A binder for this site has to deal with many acidic side chains set among exposed phenylalanines and other nonpolar residues, on a surface made mostly of helices and loops. The target was a chemotaxis phosphatase CheX-like domain-containing protein from unclassified Desulfobacteraceae, and the binder was a 122-residue nanobody.

Target sequence: MNDQVKKILSDVAVKTLEDLAFIFSFPEEEGDDIPVDSSVAVSVSFSGPFSGTLVIRISNQVLPELTANMLGVEEEETTIDQKNDALKETINVICGNLLPAIAGKEALFNINTPCIISDGESEIEEDGAKTDYVARLSIDDDQCDLFLFIDGKIPSSITQEVREND

Starting nanobody: QVQLQESGGGSVQPGGSLTLSCAASGYILSNSRMGWFRQAPGKENEGVAAIRLSGSKTTYADSVKGRFTISRDNAKDTVYLRMNSLKPEDTAIYYCASRRYPLGSGELYDYWGQGTQVTVSS

Backbone model:
Amino acid sequence: MNDQVKKILSDVAVKTLEDLAFIFSFPEEEGDDIPVDSSVAVSVSFSGPFSGTLVIRISNQVLPELTANMLGVEEEETTIDQKNDALKETINVICGNLLPAIAGKEALFNINTPCIISDGESEIEEDGAKTDYVARLSIDDDQCDLFLFIDGKIPSSITQEVREND
Amino acid sequence: QVQLQESGGGSVQPGGSLTLSCAASGYILSNSRMGWFRQAPGKENEGVAAIRLSGSKTTYADSVKGRFTISRDNAKDTVYLRMNSLKPEDTAIYYCASRRYPLGSGELYDYWGQGTQVTVSS
């Protein structure tokens, strides 16, 4: 499929972690999924010129750092509610930058409220569904992954615009 | 408000060492982070190292891990980047930055220095 969207997803995610928390990440082309019991995941759905769902899954070893950096406190002082809120804010910022980077600044999207994916709802380990685009980010010895699911296809007119604007 | 001034750049041979300094003046908010970024010719700006204002946490890009050390003066007005085992790939303009993103604000606050050149050539 089109590597432009995958590159945009990776670039936006890398820049967002840097901007929000000075967390330096490096995209990797391959890698194993983060185990569900050692990570936290959040999803956000959107609709507009195309629709879909974005998911972020972050290692339990990285989430305290993300949260502490956003709040300006030590990792040991972060609470579970603060960690959940930090990850929700992070995916919301990623989604808000991702969609205009794909579809152009004039495109209008409705972005829903981010939701924590509970352990009993293994949406990332979907039953036969394939992720349309994946960005796997290495952070020191740990990982943060982005999964983008598109309902149907991104219109060809938008894909051409992304290519020309690059 | 916040003004950042880098120094310590120069030319070295592969395997050499340099220490960069970043002097900060003006008011720095308590929840800010300071870090180093670099831009090589024809490449995008990339993060190198960052340190929390408390001094308790440091972060490094994979490409410099084990070779570079970020540190902070006890007075907390100067941040250092000690670069060892330098490679030609480390050639870049190095920038000091102070950055914060208050959770829920929707706003990024950052300040950048002017940059200092590091050149590693045989």

Numbering is sequential along each chain, with no antibody scheme applied. Nothing was measured in a lab: every structure and every outcome came from computational prediction.

## K57R

In the starting nanobody, K57 in CDR2 lay against target E65 and formed a salt bridge with E75. Substituting arginine reduced predicted binding. The charge was conserved, so the bulkier tip may have fitted poorly, but there was no reliable pose to check.

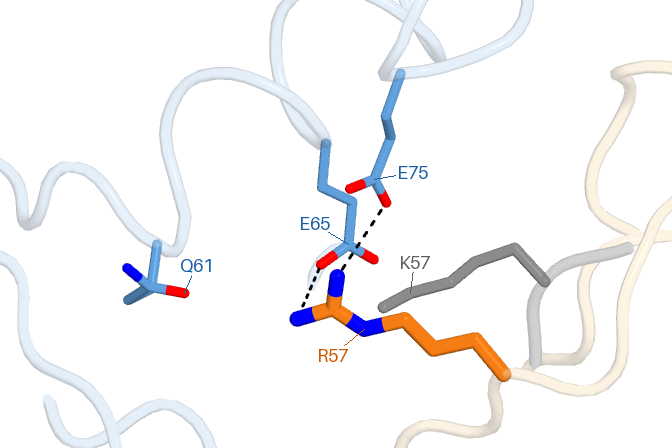
K57R, with the old side chain in gray, the new one in orange and target Q61, E65 and E75 in blue. Each close-up shows one of several predicted models, with close polar atoms joined by dashes; the discussion ignores those that don't recur across predictions.

## T59R and E107R

T59 in CDR2 hydrogen-bonded to target E65, while E107 in CDR3 had no consistent contact. With both changed to arginine, the variant ranked higher and became the best design so far.

R59 rested on target F24 and formed salt bridges with E65 and D140, and binder K57 also paired with E65. R107 found no lasting partner, though its charge may have suited the acidic target. Neither substitution was made alone, so the gain belongs to the pair.

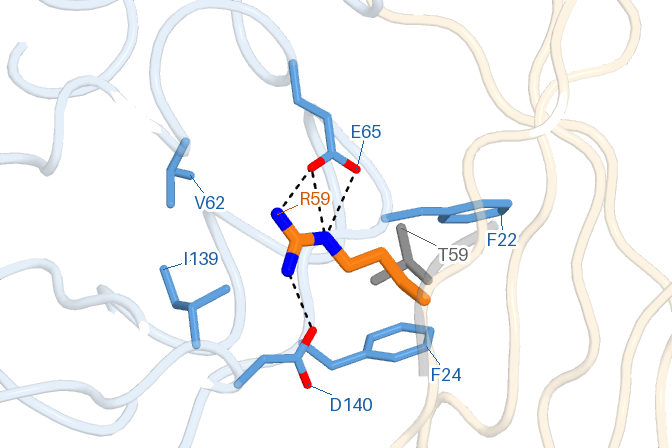
T59R among target F22, F24, E65 and D140.

## R99S

Serine replaced R99 in CDR3, which touched target F22 and formed a salt bridge with D19. This variant was predicted to bind more weakly. Its placement was uncertain, but a short, neutral side chain presumably gave up both interactions.

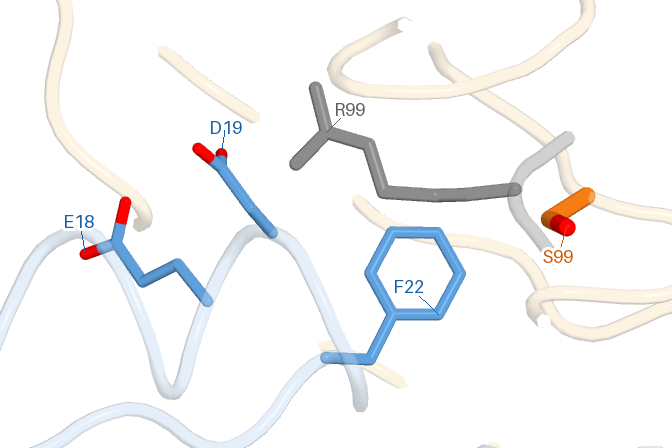
R99S beside target E18, D19 and F22.

## G104Y

The backbone of G104 in CDR3 hydrogen-bonded to target E89. Tyrosine here left predicted binding essentially unchanged and was not kept. It leaned on target D85 and hydrogen-bonded to it, perhaps an even trade for the E89 bond.

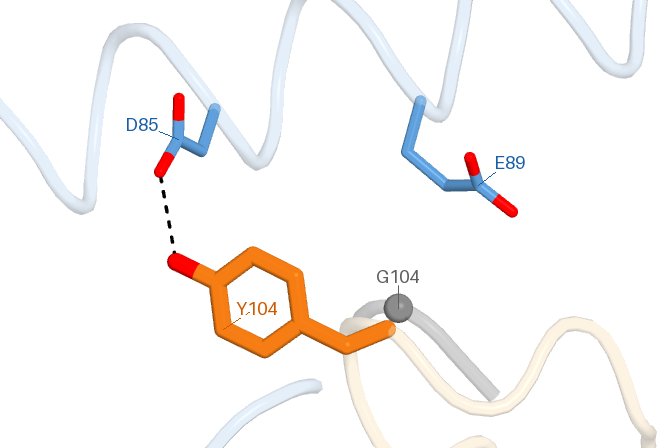
G104Y with target D85 and E89.

## G55Y

G55 in CDR2 only grazed target E74. The tyrosine variant ranked lower. Its ring lay on E74 and it hydrogen-bonded to target E76, but binder R59 lost contact with target F24. Accommodating the ring may have disturbed the loop.

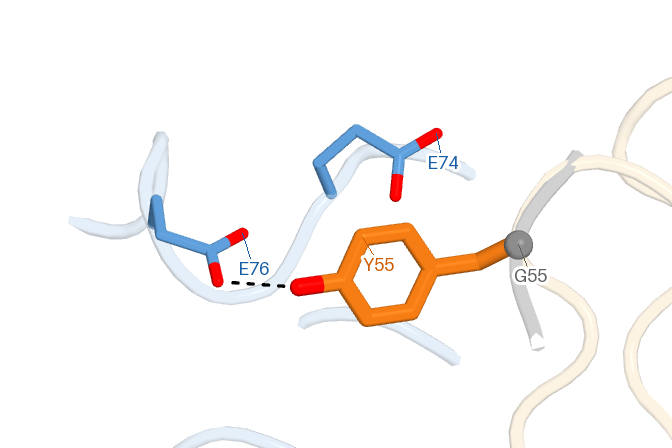
G55Y near target E74 and E76.

## R59V

Valine replaced binder R59, which spanned target F24, E65 and D140. Predicted binding fell sharply, and no dependable pose emerged. Valine can form neither arginine's salt bridges nor the original threonine's hydrogen bond, suggesting that this position needed a polar partner for E65.

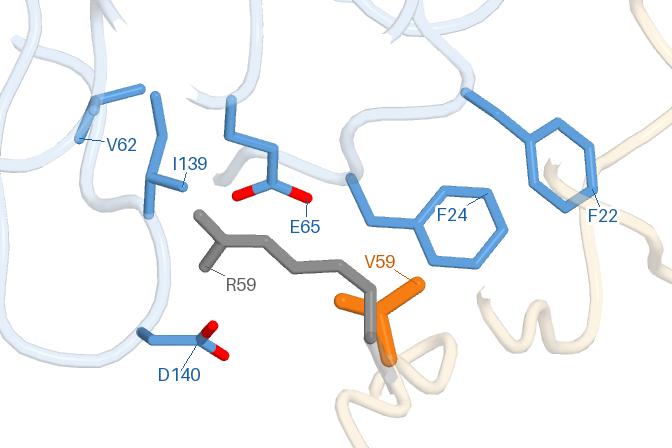
R59V among target F22, F24, E65 and D140.

## G104L

Binder G104, with its backbone bond to target E89, was next changed to leucine. Predicted binding was reduced. Leucine made no persistent contact, and binder R52 lost its salt bridge to target E74. Unlike tyrosine earlier, it apparently offered nothing to offset the lost backbone bond.

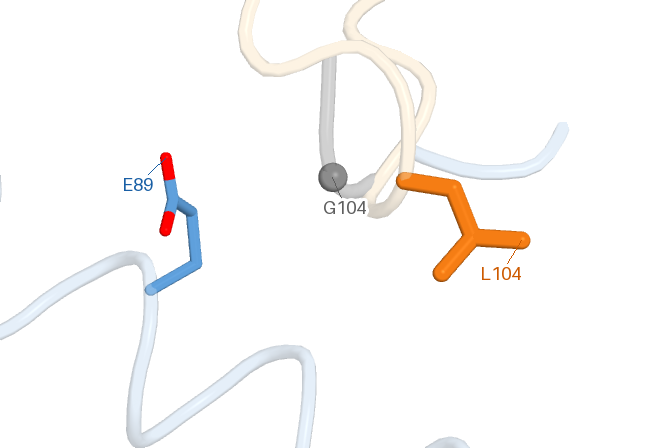
G104L next to target E89.

## G55D

Aspartate took the place of binder G55, at the fringe of target E74. The variant ranked about the same, and glycine stayed. D55 had no steady partner, binder R52 lost its bonds to target V73 and E74, and binder G47 lost one to target E18. The contacts did not explain why these losses were tolerated.

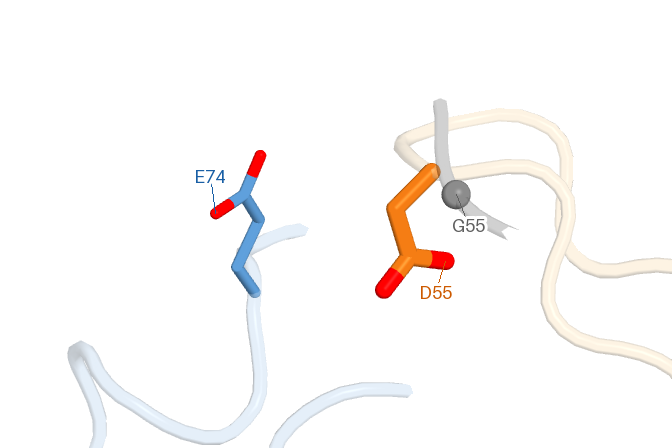
G55D next to target E74.

## G35K

G35 in CDR1 made only glancing contact with target F22. With lysine there, the nanobody was predicted to bind far more weakly. It could not be placed reliably, and a likely cause was too little room for a long, charged side chain beside that ring.

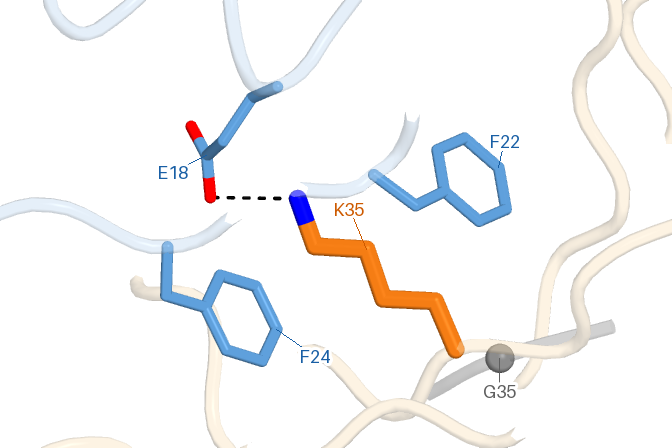
G35K with target E18, F22 and F24.

## R33M

R33 in CDR1 lay against target A21, F22 and N69 and hydrogen-bonded to the backbones of L20 and N69. Methionine improved predicted binding and was carried forward. M33 kept the F22 and N69 contacts without those hydrogen bonds. Arginine's bonds may not have repaid the cost of removing water from a charge next to F22.

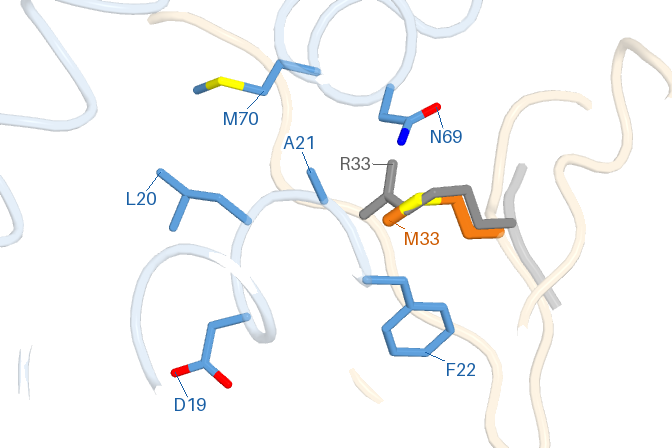
R33M surrounded by target L20, A21, F22 and N69.

## G104Y and L108V

This variant put tyrosine at binder G104, whose backbone bonded to target E89, and valine at binder L108, which touched target D19. It ranked level with the best design so far, and neither substitution was retained.

This time Y104 had no consistent contact, and V108 merely brushed target M70. Binder R99 shifted its hydrogen bonding from the backbone of target E18 to those of D19 and L20, so gains and losses may have cancelled.

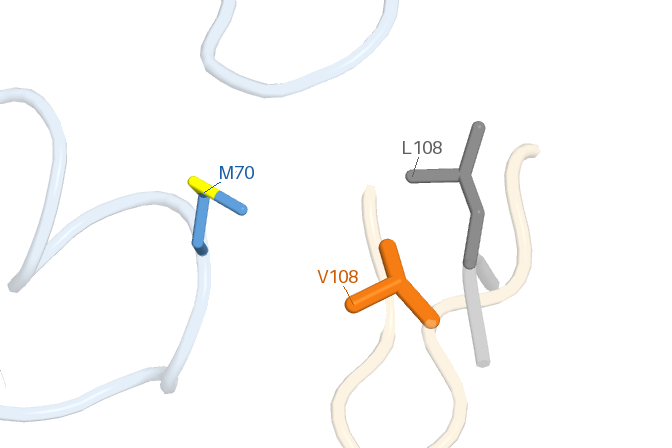
L108V near target M70, with the old binder superimposed on the new pose.

## R52L

R52 in CDR2 hydrogen-bonded to target N69 and formed salt bridges with E74 and E75. Changing it to leucine weakened predicted binding. L52 scarcely reached N69, and the loss of charge pairing with the acidic loop was the probable cause.

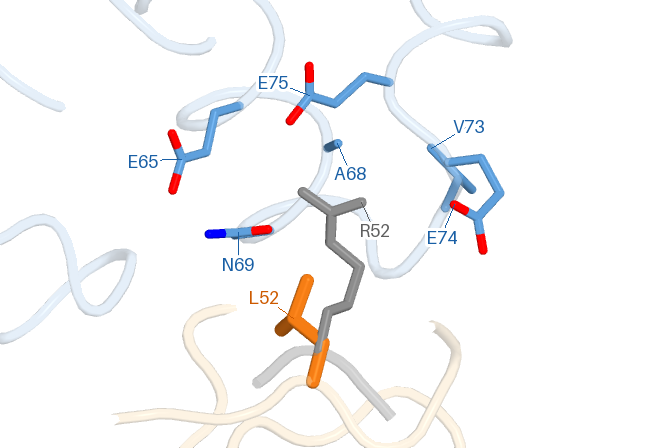
R52L facing target N69, E74 and E75.

## L103F

L103 in CDR3 nestled among target M70, L71, D85, A86 and E89, with a main-chain hydrogen bond to M70. Phenylalanine ranked lower. It kept most of those neighbours but lost the hydrogen bond and the E89 contact, as though the larger ring had displaced the loop.

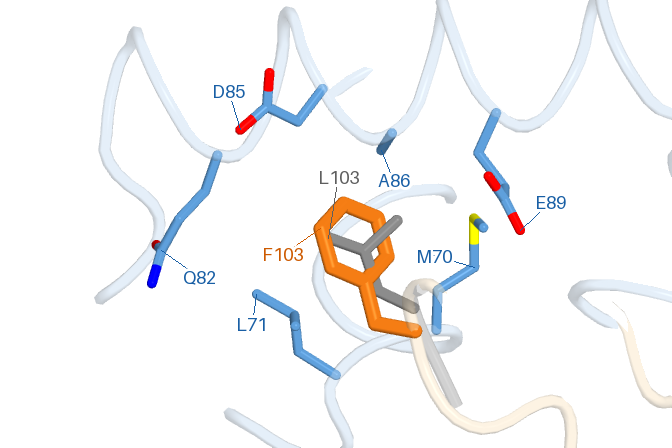
L103F among target M70, L71, D85, A86 and E89.

## R99K

Lysine replaced binder R99, which touched target F22, paired with D19 and hydrogen-bonded to the E18 backbone. The variant was predicted to bind more tightly and became the best design so far. K99 kept the packing and salt bridge, though not the backbone bond. Together with the serine result, this suggested a need for reach and positive charge, with lysine's smaller tip perhaps fitting more easily.

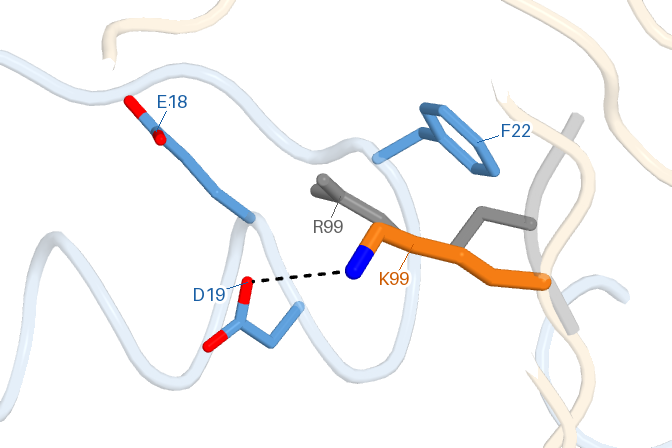
R99K beside target E18, D19 and F22.

## A50Y

A50 in CDR2 sat against target F22 and F24. Substituting tyrosine caused a large drop in predicted binding. Y50 still touched both rings and added hydrogen bonds to target E65 and N69, so the contacts alone did not explain it. Crowding in a space suited to a methyl group is plausible.

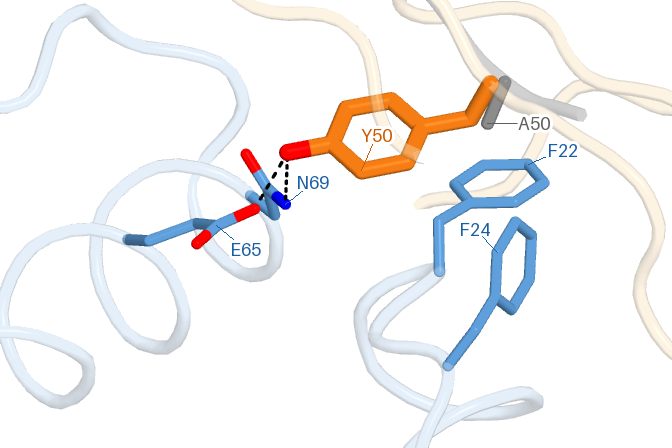
A50Y with target F22, F24, E65 and N69.

## A50Y and Y101L

Tyrosine again replaced binder A50 beside target F22 and F24, while leucine replaced Y101 in CDR3, which contacted target L20, M70 and V93 and hydrogen-bonded to E89. The pair ranked far lower than the best design so far.

Y50 contacted target F22 and E65, and L101 touched only G72. Binder R52 and K99 lost their salt bridges to target E75 and D19, respectively, and binder L103 came off target M70. Since A50Y was already very damaging alone, the share due to Y101L remained unknown.

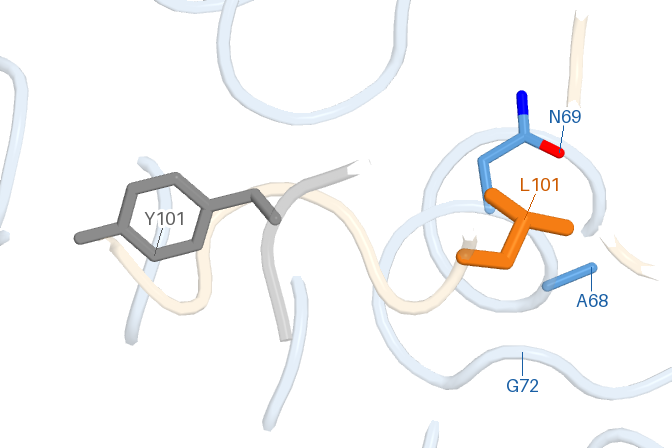
Y101L near target A68, N69 and G72, with the old binder superimposed on the new pose.

## The resulting design

The overall best design carried R33M, T59R, R99K and E107R. It ranked far higher than the start, with a confidently predicted interface.

Final sequence: QVQLQESGGGSVQPGGSLTLSCAASGYILSNSMMGWFRQAPGKENEGVAAIRLSGSKTRYADSVKGRFTISRDNAKDTVYLRMNSLKPEDTAIYYCASKRYPLGSGRLYDYWGQGTQVTVSS

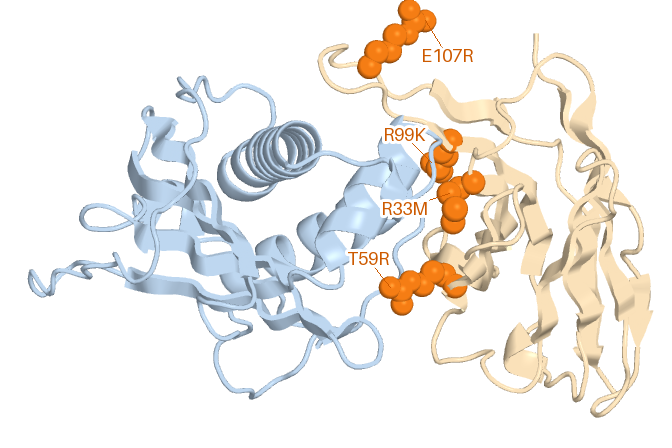
The whole final complex, with the target in pale blue, the binder in pale orange and the side chains that differ from the start as orange spheres.

The predictions favored positive side chains where they could reach the target's acids: binder R52 at E74 and E75, K57 at E65 and E75, R59 at E65 and D140, and K99 at D19. Shape mattered too, as lysine outranked arginine at both 57 and 99. Around target F22 and F24, they favored uncharged methionine at binder position 33 and very small residues at 35 and 50. In CDR3, Y101 and L103 covered the patch around target M70 and E89, although Y101 was never changed alone.

On this predicted evidence, avoid bulk at binder positions 35 and 50, loss of charge at 52, 59 or 99, aromatic rings at 55 or 103, and leucine at 104.